# Designing a minibinder for a DUF3658 domain-containing protein

The target is a DUF3658 domain-containing protein from Gammaproteobacteria.

Target sequence: MDEAPIPNPPLSARERSLLAKLSSAELEAIDSAVLSCTHSRWRKAAMVVSLSMETLSQQYPEFSDVFYAERVRALVGSGKLESQGNLAYMRFSEVRQTHEA

Starting binder sequence: MTEREKAREIREEFERILESGKSFSRELYEKAKELIKSPKLAKEDRFTLRFIIQEMEDYFAKEEAAQ

A model of the two together, with the target as the first chain:
């Protein structure tokens, strides 16, 4: 039940600095793109991160998988996504859009 | 096919199998293991292949333990 893999590391100092430079509009656009990588069906958080990187790497090549995992957590915290499992472990958690199945 | 296109096909097949509940094939795993060796991969494709390989390795280990 609690076979504990290594949890996602925290954002690096560089990523925190880059995040702080984003306008609110840029962050909203990033989060919107992350949401576009989710479904009404459950999807592994790591798969959402993978698709987010594919979608956004051209515009934001400096952000890592850890950054997008953090955005997924923020979207769950704000109620845009539902989660199951522990989001500290992106390979062992799933998300879906809260509005519909 | 480009490395991006090959990685996308592997990811799509991986997700199809996950959603269906079927077993991962050794052929899919070997394709992923071979492609990840390419120095041409973009970092996002390398992340995706690493993730998929780890999932399949865990699956095979659990399958082996259950027999």
């Amino acid at each position: 039940m609690d076979e504990a893999p290594i949890p996602n590391p925290p954002l690096s100092a560089r990523e925190r600095s880059l995040l702080a430079k984003l306008s609110s509009a840029e962050l909203e656009a990033i989060d919107s793109a992350v949401l576009s990588c989710t479904h009404s069906r459950w999807r592994k958080a790591a798969m959402v991160v993978s698709l987010s990187m594919e979608t956004l790497s051209q515009q934001y090549p400096e952000f890592s998988d850890v950054f997008y995992a953090e955005r997924v957590r923020a979207l769950v915290g704000s109620g845009k996504l539902e989660s199951q499992g522990n989001l500290a472990y992106m390979r062992f958690s799933e998300v879906r859009q809260t509005h519909e199945a | 096919m480009t490395e991006r296109e090959k990685a996308r096909e592997i990811r799509e097949e991986f997700e199809r199998i996950l959603e269906s509940g079927k077993s991962f094939s050794r052929e899919l795993y070997e394709k992923a293991k071979e492609l990840i060796k390419s120095p041409k991969l973009a970092k996002e494709d390398r992340f995706t292949l690493r993730f998929i390989i780890q999932e399949m390795e865990d699956y095979f280990a659990k399958e082996e333990a259950a027999q």

All structures and binding effects here are model predictions, so experiments might show something different.

## Near the target's Lys44

Q: What's the binding outcome of E19N+F51Y+E64A in the starting binder?

A: A predicted improvement, so this mutant becomes the parent, the design to build on and compare against. The binder's Asn19 gives up a salt bridge to target Arg41. Tyr51 keeps the phenylalanine's packing against target Ala46, Met47 and Arg91, but target Lys44 loses both this ring and its bridge to binder Glu55. Position 64 has no lasting contact before or after. These losses don't explain the gain.

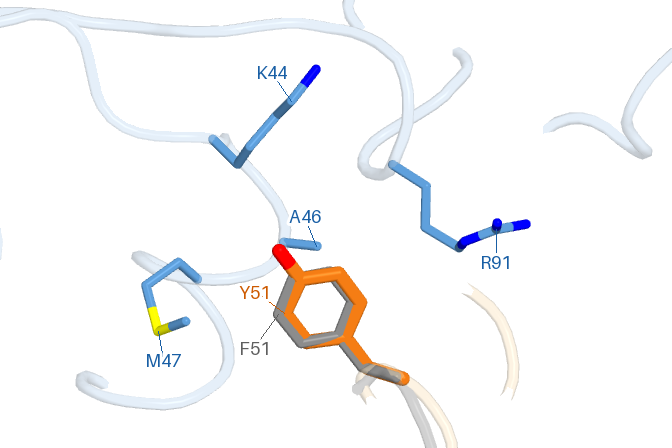
F51Y, with the old side chain in gray, the new one in orange, and target Lys44, Ala46, Met47 and Arg91 in blue. Only one of the repeated predictions is pictured each time, with dashes for its possible hydrogen bonds; the text goes by what most predictions agree on, which may be fewer bonds.

Q: Consider L18V. Does it raise, lower or preserve binding?

A: It lowers predicted binding, and the parent stays. Binder Leu18 only grazes target Lys44, and the shorter valine has no steady contact. Valine is also less suited to helices, which may matter more than so faint a touch.

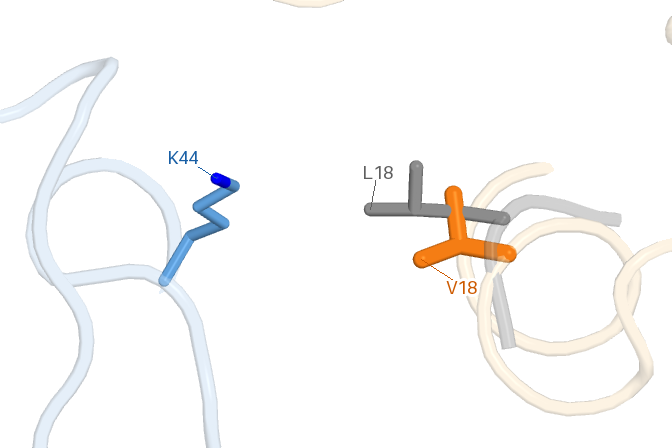
L18V beside target Lys44.

Q: Would Y51F+D58E+K62E strengthen the binder's grip?

A: No, the modelled grip weakens. Binder Phe51 and Glu55 regain target Lys44, Glu58 bridges to target Arg91 as the aspartate does, and position 62 remains out of contact. Nothing here accounts for the decline, and all three replacements are dropped.

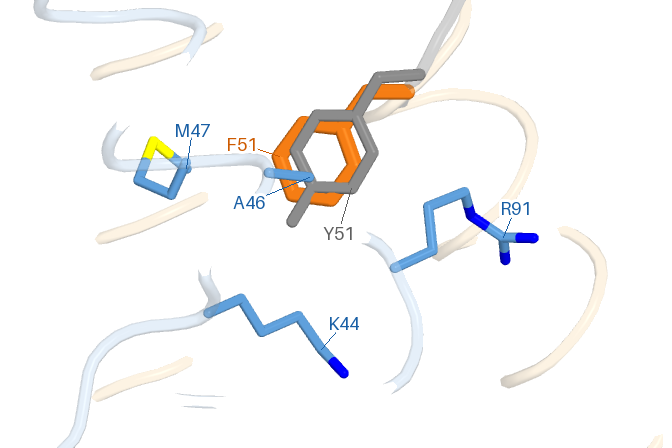
Y51F among target Lys44, Ala46, Met47 and Arg91.

## Around the target's Met47

Q: What does F14L+E55D do to binding?

A: It brings a large predicted reduction. In the parent, Phe14 rests against target Met47 and Glu55 pairs with target Arg91. The mutant cannot be placed reliably on the target, so its contacts are unknown, and this result alone cannot separate the two replacements.

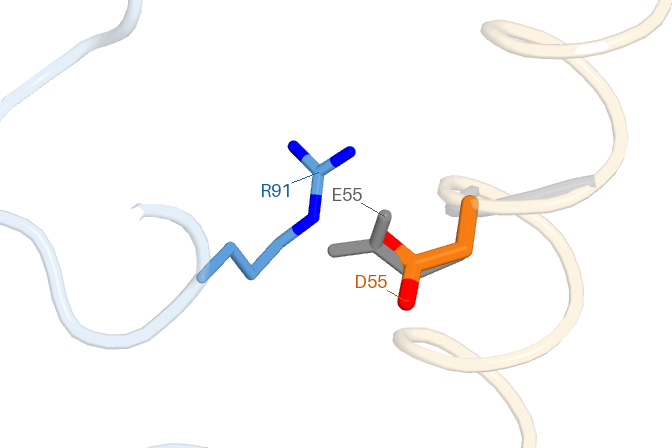
E55D near target Arg91, with the mutant laid onto the parent's pose.

Q: Does Y51G raise, lower or preserve binding?

A: It lowers predicted binding sharply, leaving no dependable bound structure. The parent's Tyr51 lies against target Ala46, Met47 and Arg91. Glycine removes the whole side chain and tends to loosen a helix, and either effect could contribute.

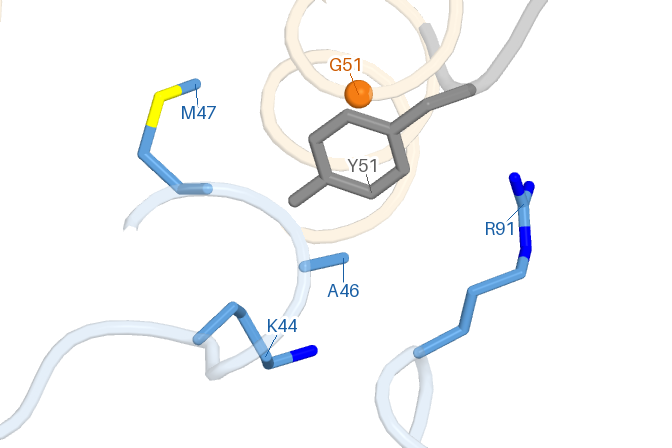
Y51G with target Lys44, Ala46, Met47 and Arg91.

Q: Would E15Q+Y59F tighten the binder's hold?

A: No, the computed hold is far weaker. Binder Gln15 still touches target Met47 but, being neutral, loses the glutamate's salt bridge to target Arg43. Binder Arg11 also comes away from that methionine, while position 59 has no steady contact either way. The lost charge pair is a plausible cause, though it isn't tested alone.

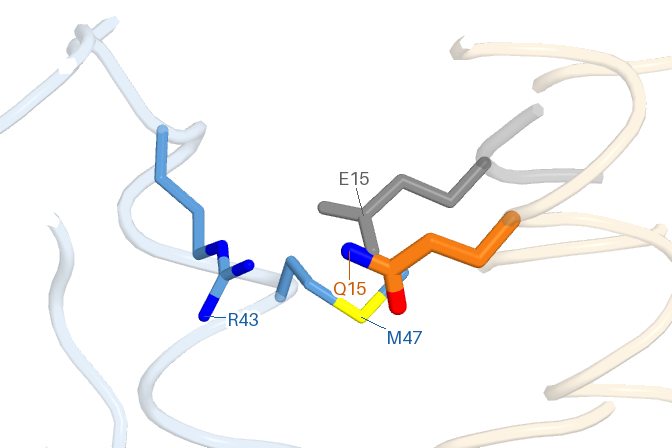
E15Q beside target Arg43 and Met47.

Q: What's the binding outcome of Y51P+E55V?

A: A large predicted reduction, with no trustworthy placement on the target. The binder loses the ring that meets target Ala46, Met47 and Arg91, along with an acid that pairs with that arginine. Proline also lacks the backbone hydrogen-bond donor a helix relies on, so it may distort the binder's helix 3.

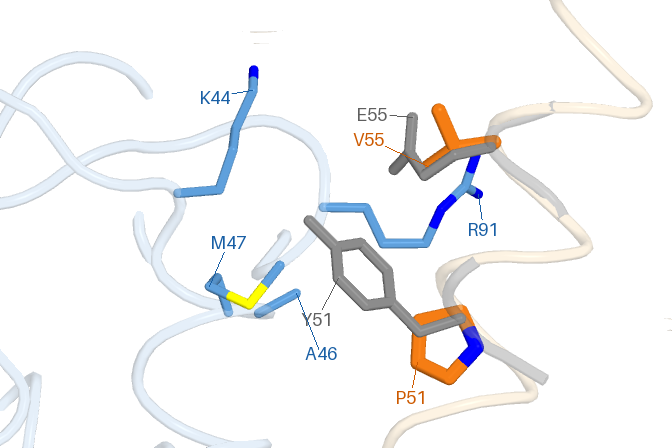
Y51P+E55V overlaid on the parent's pose, with target Lys44, Ala46, Met47 and Arg91.

Q: Consider R11V. Does binding rise, fall or hold?

A: It falls steeply in the prediction, and the bound arrangement becomes uncertain. Binder Arg11 does two jobs, lying against target Met47 and Leu51 and forming a salt bridge with target Glu54. Valine has neither the reach nor the charge, which probably explains the loss.

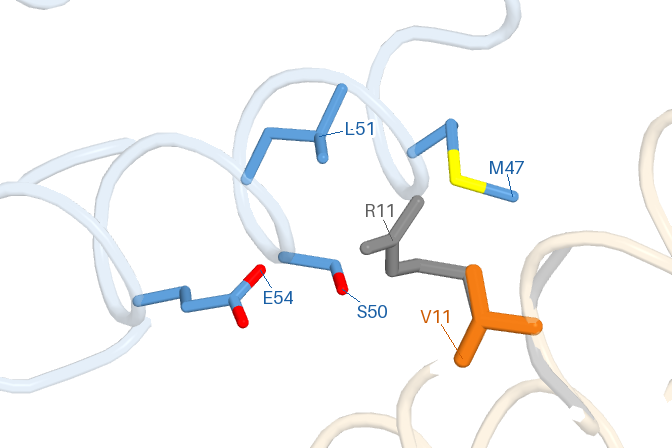
R11V overlaid on the parent's pose, with target Met47, Ser50, Leu51 and Glu54.

## Along the binder's helix 3

Q: How about E55D alone: would it strengthen the grip?

A: Yes, predicted binding strengthens, and this mutant becomes the parent. Binder Glu55 bridges only to target Arg91, whereas Asp55 pairs with target Lys44 as well. Binder Arg11 also gains a hydrogen bond to target Ser50. The shorter acid seems to sit better between the two positive groups. This result also points to F14L as the harmful part of F14L+E55D.

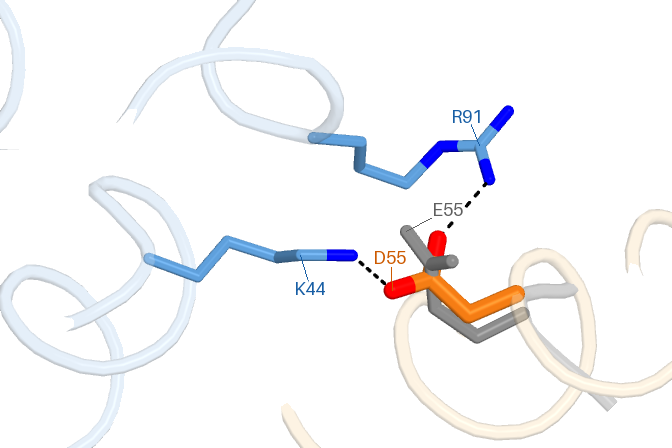
E55D with target Lys44 and Arg91.

Q: What happens to binding with Y51F+Q54G?

A: The model predicts a large reduction. The ring at binder position 51, which reaches target Lys44 in the current parent, loses that contact. Gly54 hydrogen-bonds to target Arg91 through its backbone but lacks the glutamine's packing. Binder Arg4 loses target Glu54, and binder Arg11 loses target Ser50. Such scattered changes suggest a shifted fit, which either replacement could cause.

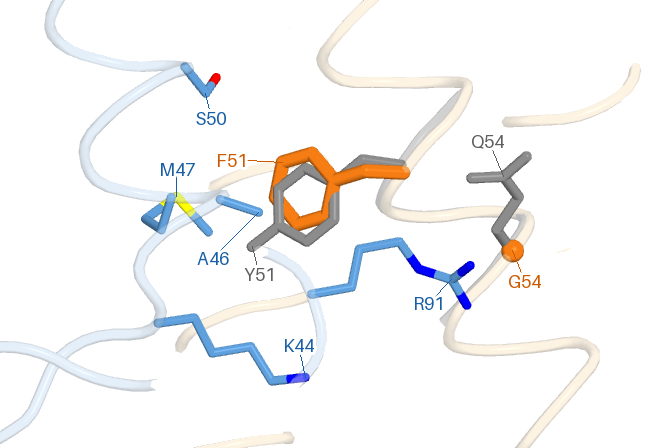
Y51F+Q54G with target Lys44, Ala46, Met47, Ser50 and Arg91.

Q: Take Q54E+D55E. Does it raise, lower or preserve binding?

A: It lowers computed binding. Binder position 54 trades its hydrogen bond and packing with target Arg91 for a salt bridge, while Glu55 keeps that arginine but loses target Lys44. Undoing E55D probably contributes, and another acid may add little where binder positions 55 and 58 already pair with the same arginine.

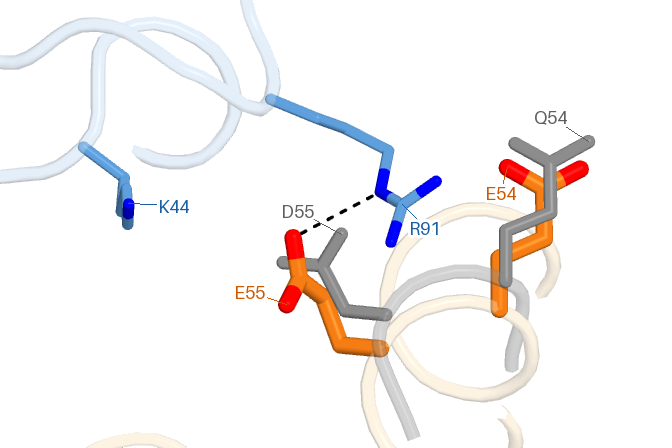
Q54E+D55E beside target Lys44 and Arg91.

Q: Would R11H+Y51T give a firmer grip?

A: No, the expected grip is much weaker, and no reliable complex emerges. The parent's Arg11 spans target Met47, Ser50, Leu51 and Glu54, while its Tyr51 covers target Lys44, Ala46, Met47 and Arg91. Both replacements are shorter and may leave that surface poorly covered.

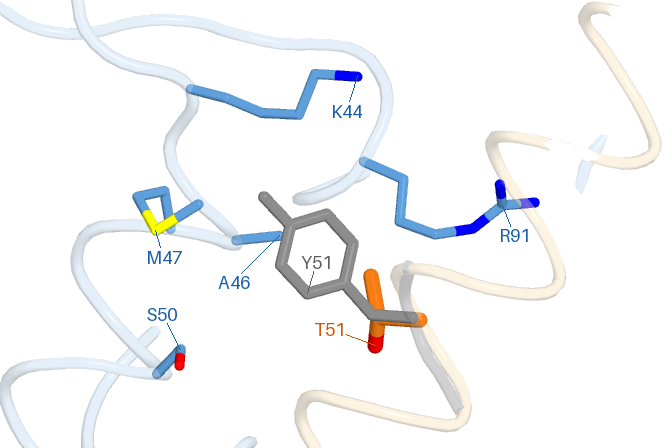
Y51T overlaid on the parent's pose, with target Lys44, Ala46, Met47, Ser50 and Arg91.

Q: What's the binding outcome of E44Y+D55Y?

A: A large predicted reduction. Binder Tyr44 extends the glutamate's contact with target Met53 to target Glu54 and Ser57, and binder Leu18 settles against target Lys44. Tyr55, however, merely brushes that lysine, losing the bridges to it and to target Arg91. Binder Arg4 and Arg11 let go of target Glu54, and Arg11 also leaves target Ser50 and approaches the positive target Arg43. Poorer charge pairing appears to outweigh the added packing.

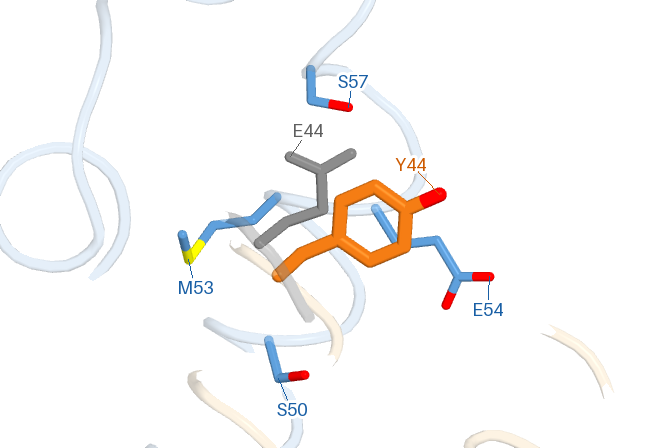
E44Y with target Ser50, Met53, Glu54 and Ser57.

Q: Consider Y51F by itself. Does binding rise, fall or hold?

A: Predicted binding falls a long way, and the mutant has no convincing bound position. The parent's Tyr51 lies against target Lys44, Ala46, Met47 and Arg91, and only its hydroxyl is removed. That group shows no hydrogen bond to the target, so the contacts don't explain such a large effect.

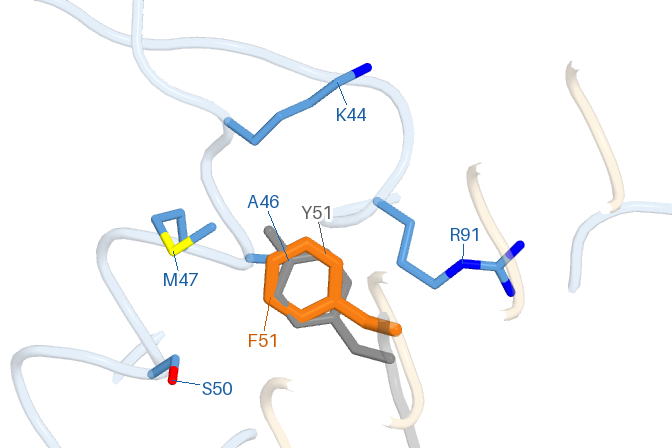
Y51F with target Lys44, Ala46, Met47, Ser50 and Arg91.

## Across the binder's helices 1 and 3

Q: Would R11Y+E15F strengthen the binder's hold?

A: No, it greatly weakens the modelled hold and leaves the complex ill-defined. In the parent, Arg11 pairs with target Glu54 and Glu15 with target Arg43, and both touch target Met47. Aromatic rings can suit a methionine, but these cannot supply either salt bridge, a likely reason for the loss.

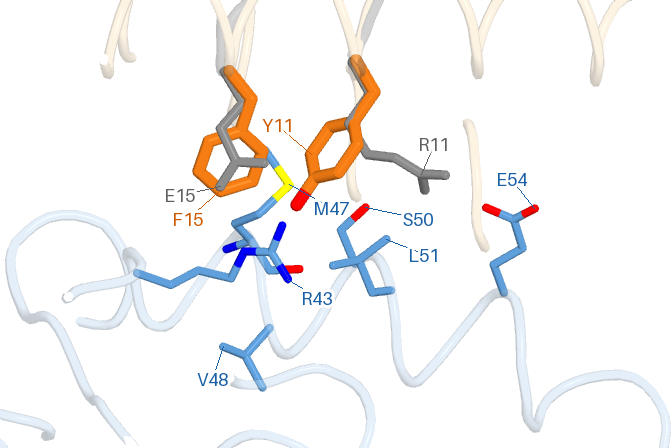
R11Y+E15F overlaid on the parent's pose, with target Arg43, Met47, Val48, Ser50, Leu51 and Glu54.

Q: What does R11Y+T48L do to binding?

A: A large reduction is predicted, and the new contacts can't be read with confidence. Binder Arg11 and Thr48 both hydrogen-bond to target Ser50 in the parent. Leucine's side chain cannot do so and may crowd the serine, while tyrosine removes the charge facing target Glu54.

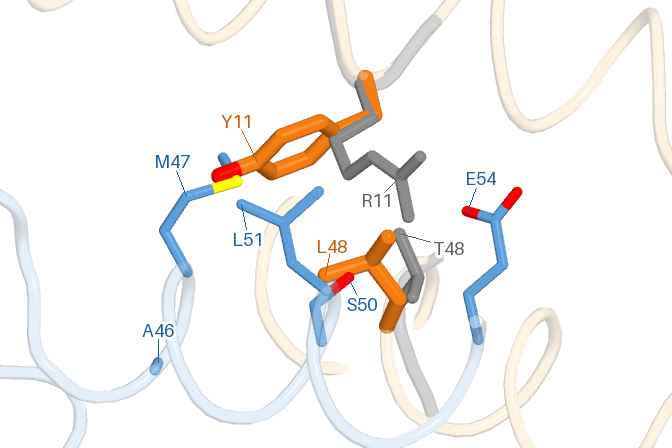
R11Y+T48L overlaid on the parent's pose, with target Ala46, Met47, Ser50, Leu51 and Glu54.

Q: Consider L18S+Y51F. Does it raise, lower or preserve binding?

A: It raises predicted binding, and both replacements pass into the parent. Binder Phe51 keeps the tyrosine's contacts with target Lys44, Ala46, Met47 and Arg91, while Ser18 loses the leucine's faint touch on that lysine. Binder Asp45 now sits near target Glu54, a normally unfavorable meeting of like charges. Since Y51F alone fares so poorly, L18S makes the difference here, though the contacts don't reveal how.

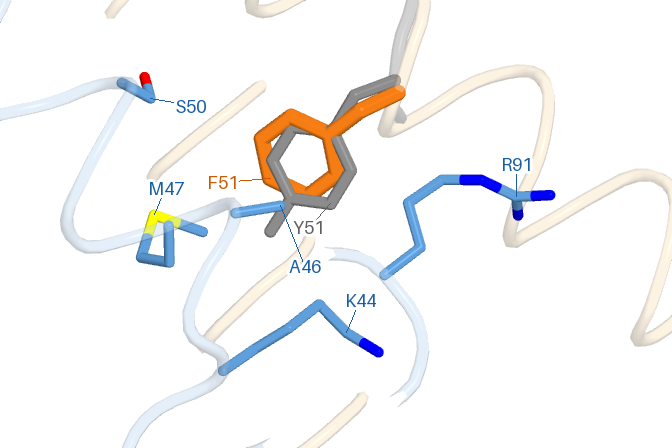
Y51F amid target Lys44, Ala46, Met47, Ser50 and Arg91.

Q: Would R11Y+Q54E tighten the grip?

A: No, the predicted grip is far weaker, with no settled placement. The mutant gives up the arginine that reaches target Met47, Ser50, Leu51 and Glu54, and the glutamine that hydrogen-bonds to target Arg91. Each replacement also appears in an earlier weakened mutant, so either or both may be responsible.

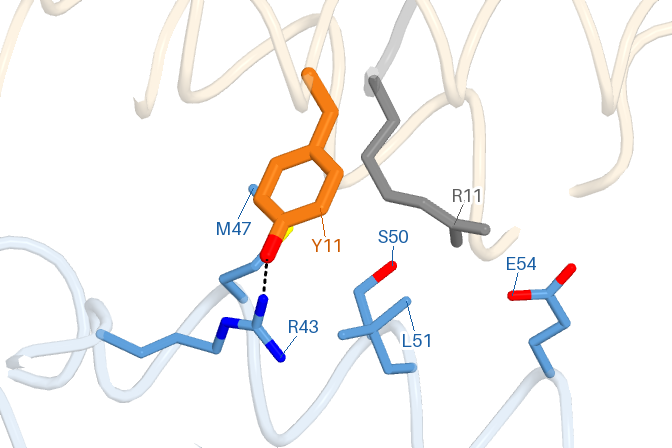
R11Y with target Arg43, Met47, Ser50, Leu51 and Glu54.

Q: What's the binding outcome of R4Y+F14L+D58E?

A: A large computed reduction, and the model cannot place the mutant with confidence. In the parent, Arg4 leans on target Glu54, Phe14 meets target Met47, and Asp58 bridges to target Arg91. Earlier results cast suspicion on F14L, but the three effects cannot be separated.

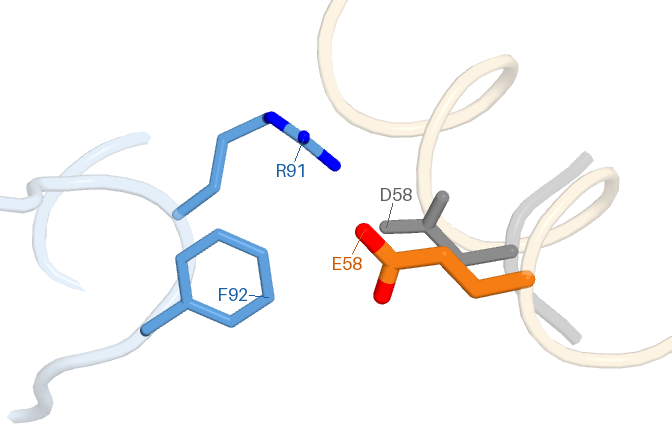
D58E overlaid on the parent's pose, with target Arg91 and Phe92.

## The whole interface

The best design is the L18S+Y51F mutant, which is predicted to bind far better than the starting binder. Relative to the start it carries L18S+E19N+E55D+E64A, with position 51 back at phenylalanine, and its interface is modelled with confidence.

Final binder sequence: MTEREKAREIREEFERISNSGKSFSRELYEKAKELIKSPKLAKEDRFTLRFIIQDMEDYFAKEAAAQ

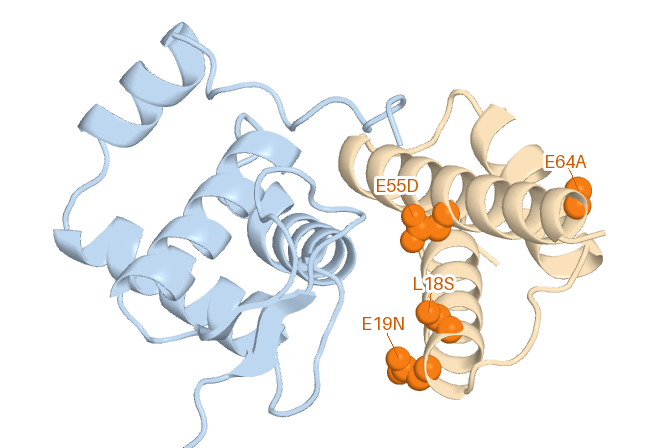
The final complex, with the target in pale blue, the binder in pale orange, and side chains that differ from the start as orange spheres.

The predictions favor a binder that covers the target's Met47 and matches the charges around it. On helix 1, that means a long, positive Arg11 reaching target Glu54, probably with an aromatic Phe14 against the methionine and an acidic Glu15 facing target Arg43. On helix 3, it means an aromatic ring at position 51, where the choice between phenylalanine and tyrosine depends on the rest of the sequence. At position 55 it means aspartate, which pairs with both Lys44 and Arg91 of the target.

Binder Thr48 on target Ser50, and binder Gln54 and Asp58 on target Arg91, look worth keeping, although they are changed only in combinations. Other contacts persist untested: binder Arg8 pairs with target Glu54, binder Lys43 hydrogen-bonds to the target backbone at Pro61 and Phe63, and binder Phe47 covers the patch around target Val49 and Met53.

The predictions disfavor replacing binder Arg11, removing the ring at position 51, putting glycine or proline in helix 3, and trading the charge pairs at positions 11, 15 and 55 for neutral or bulkier side chains.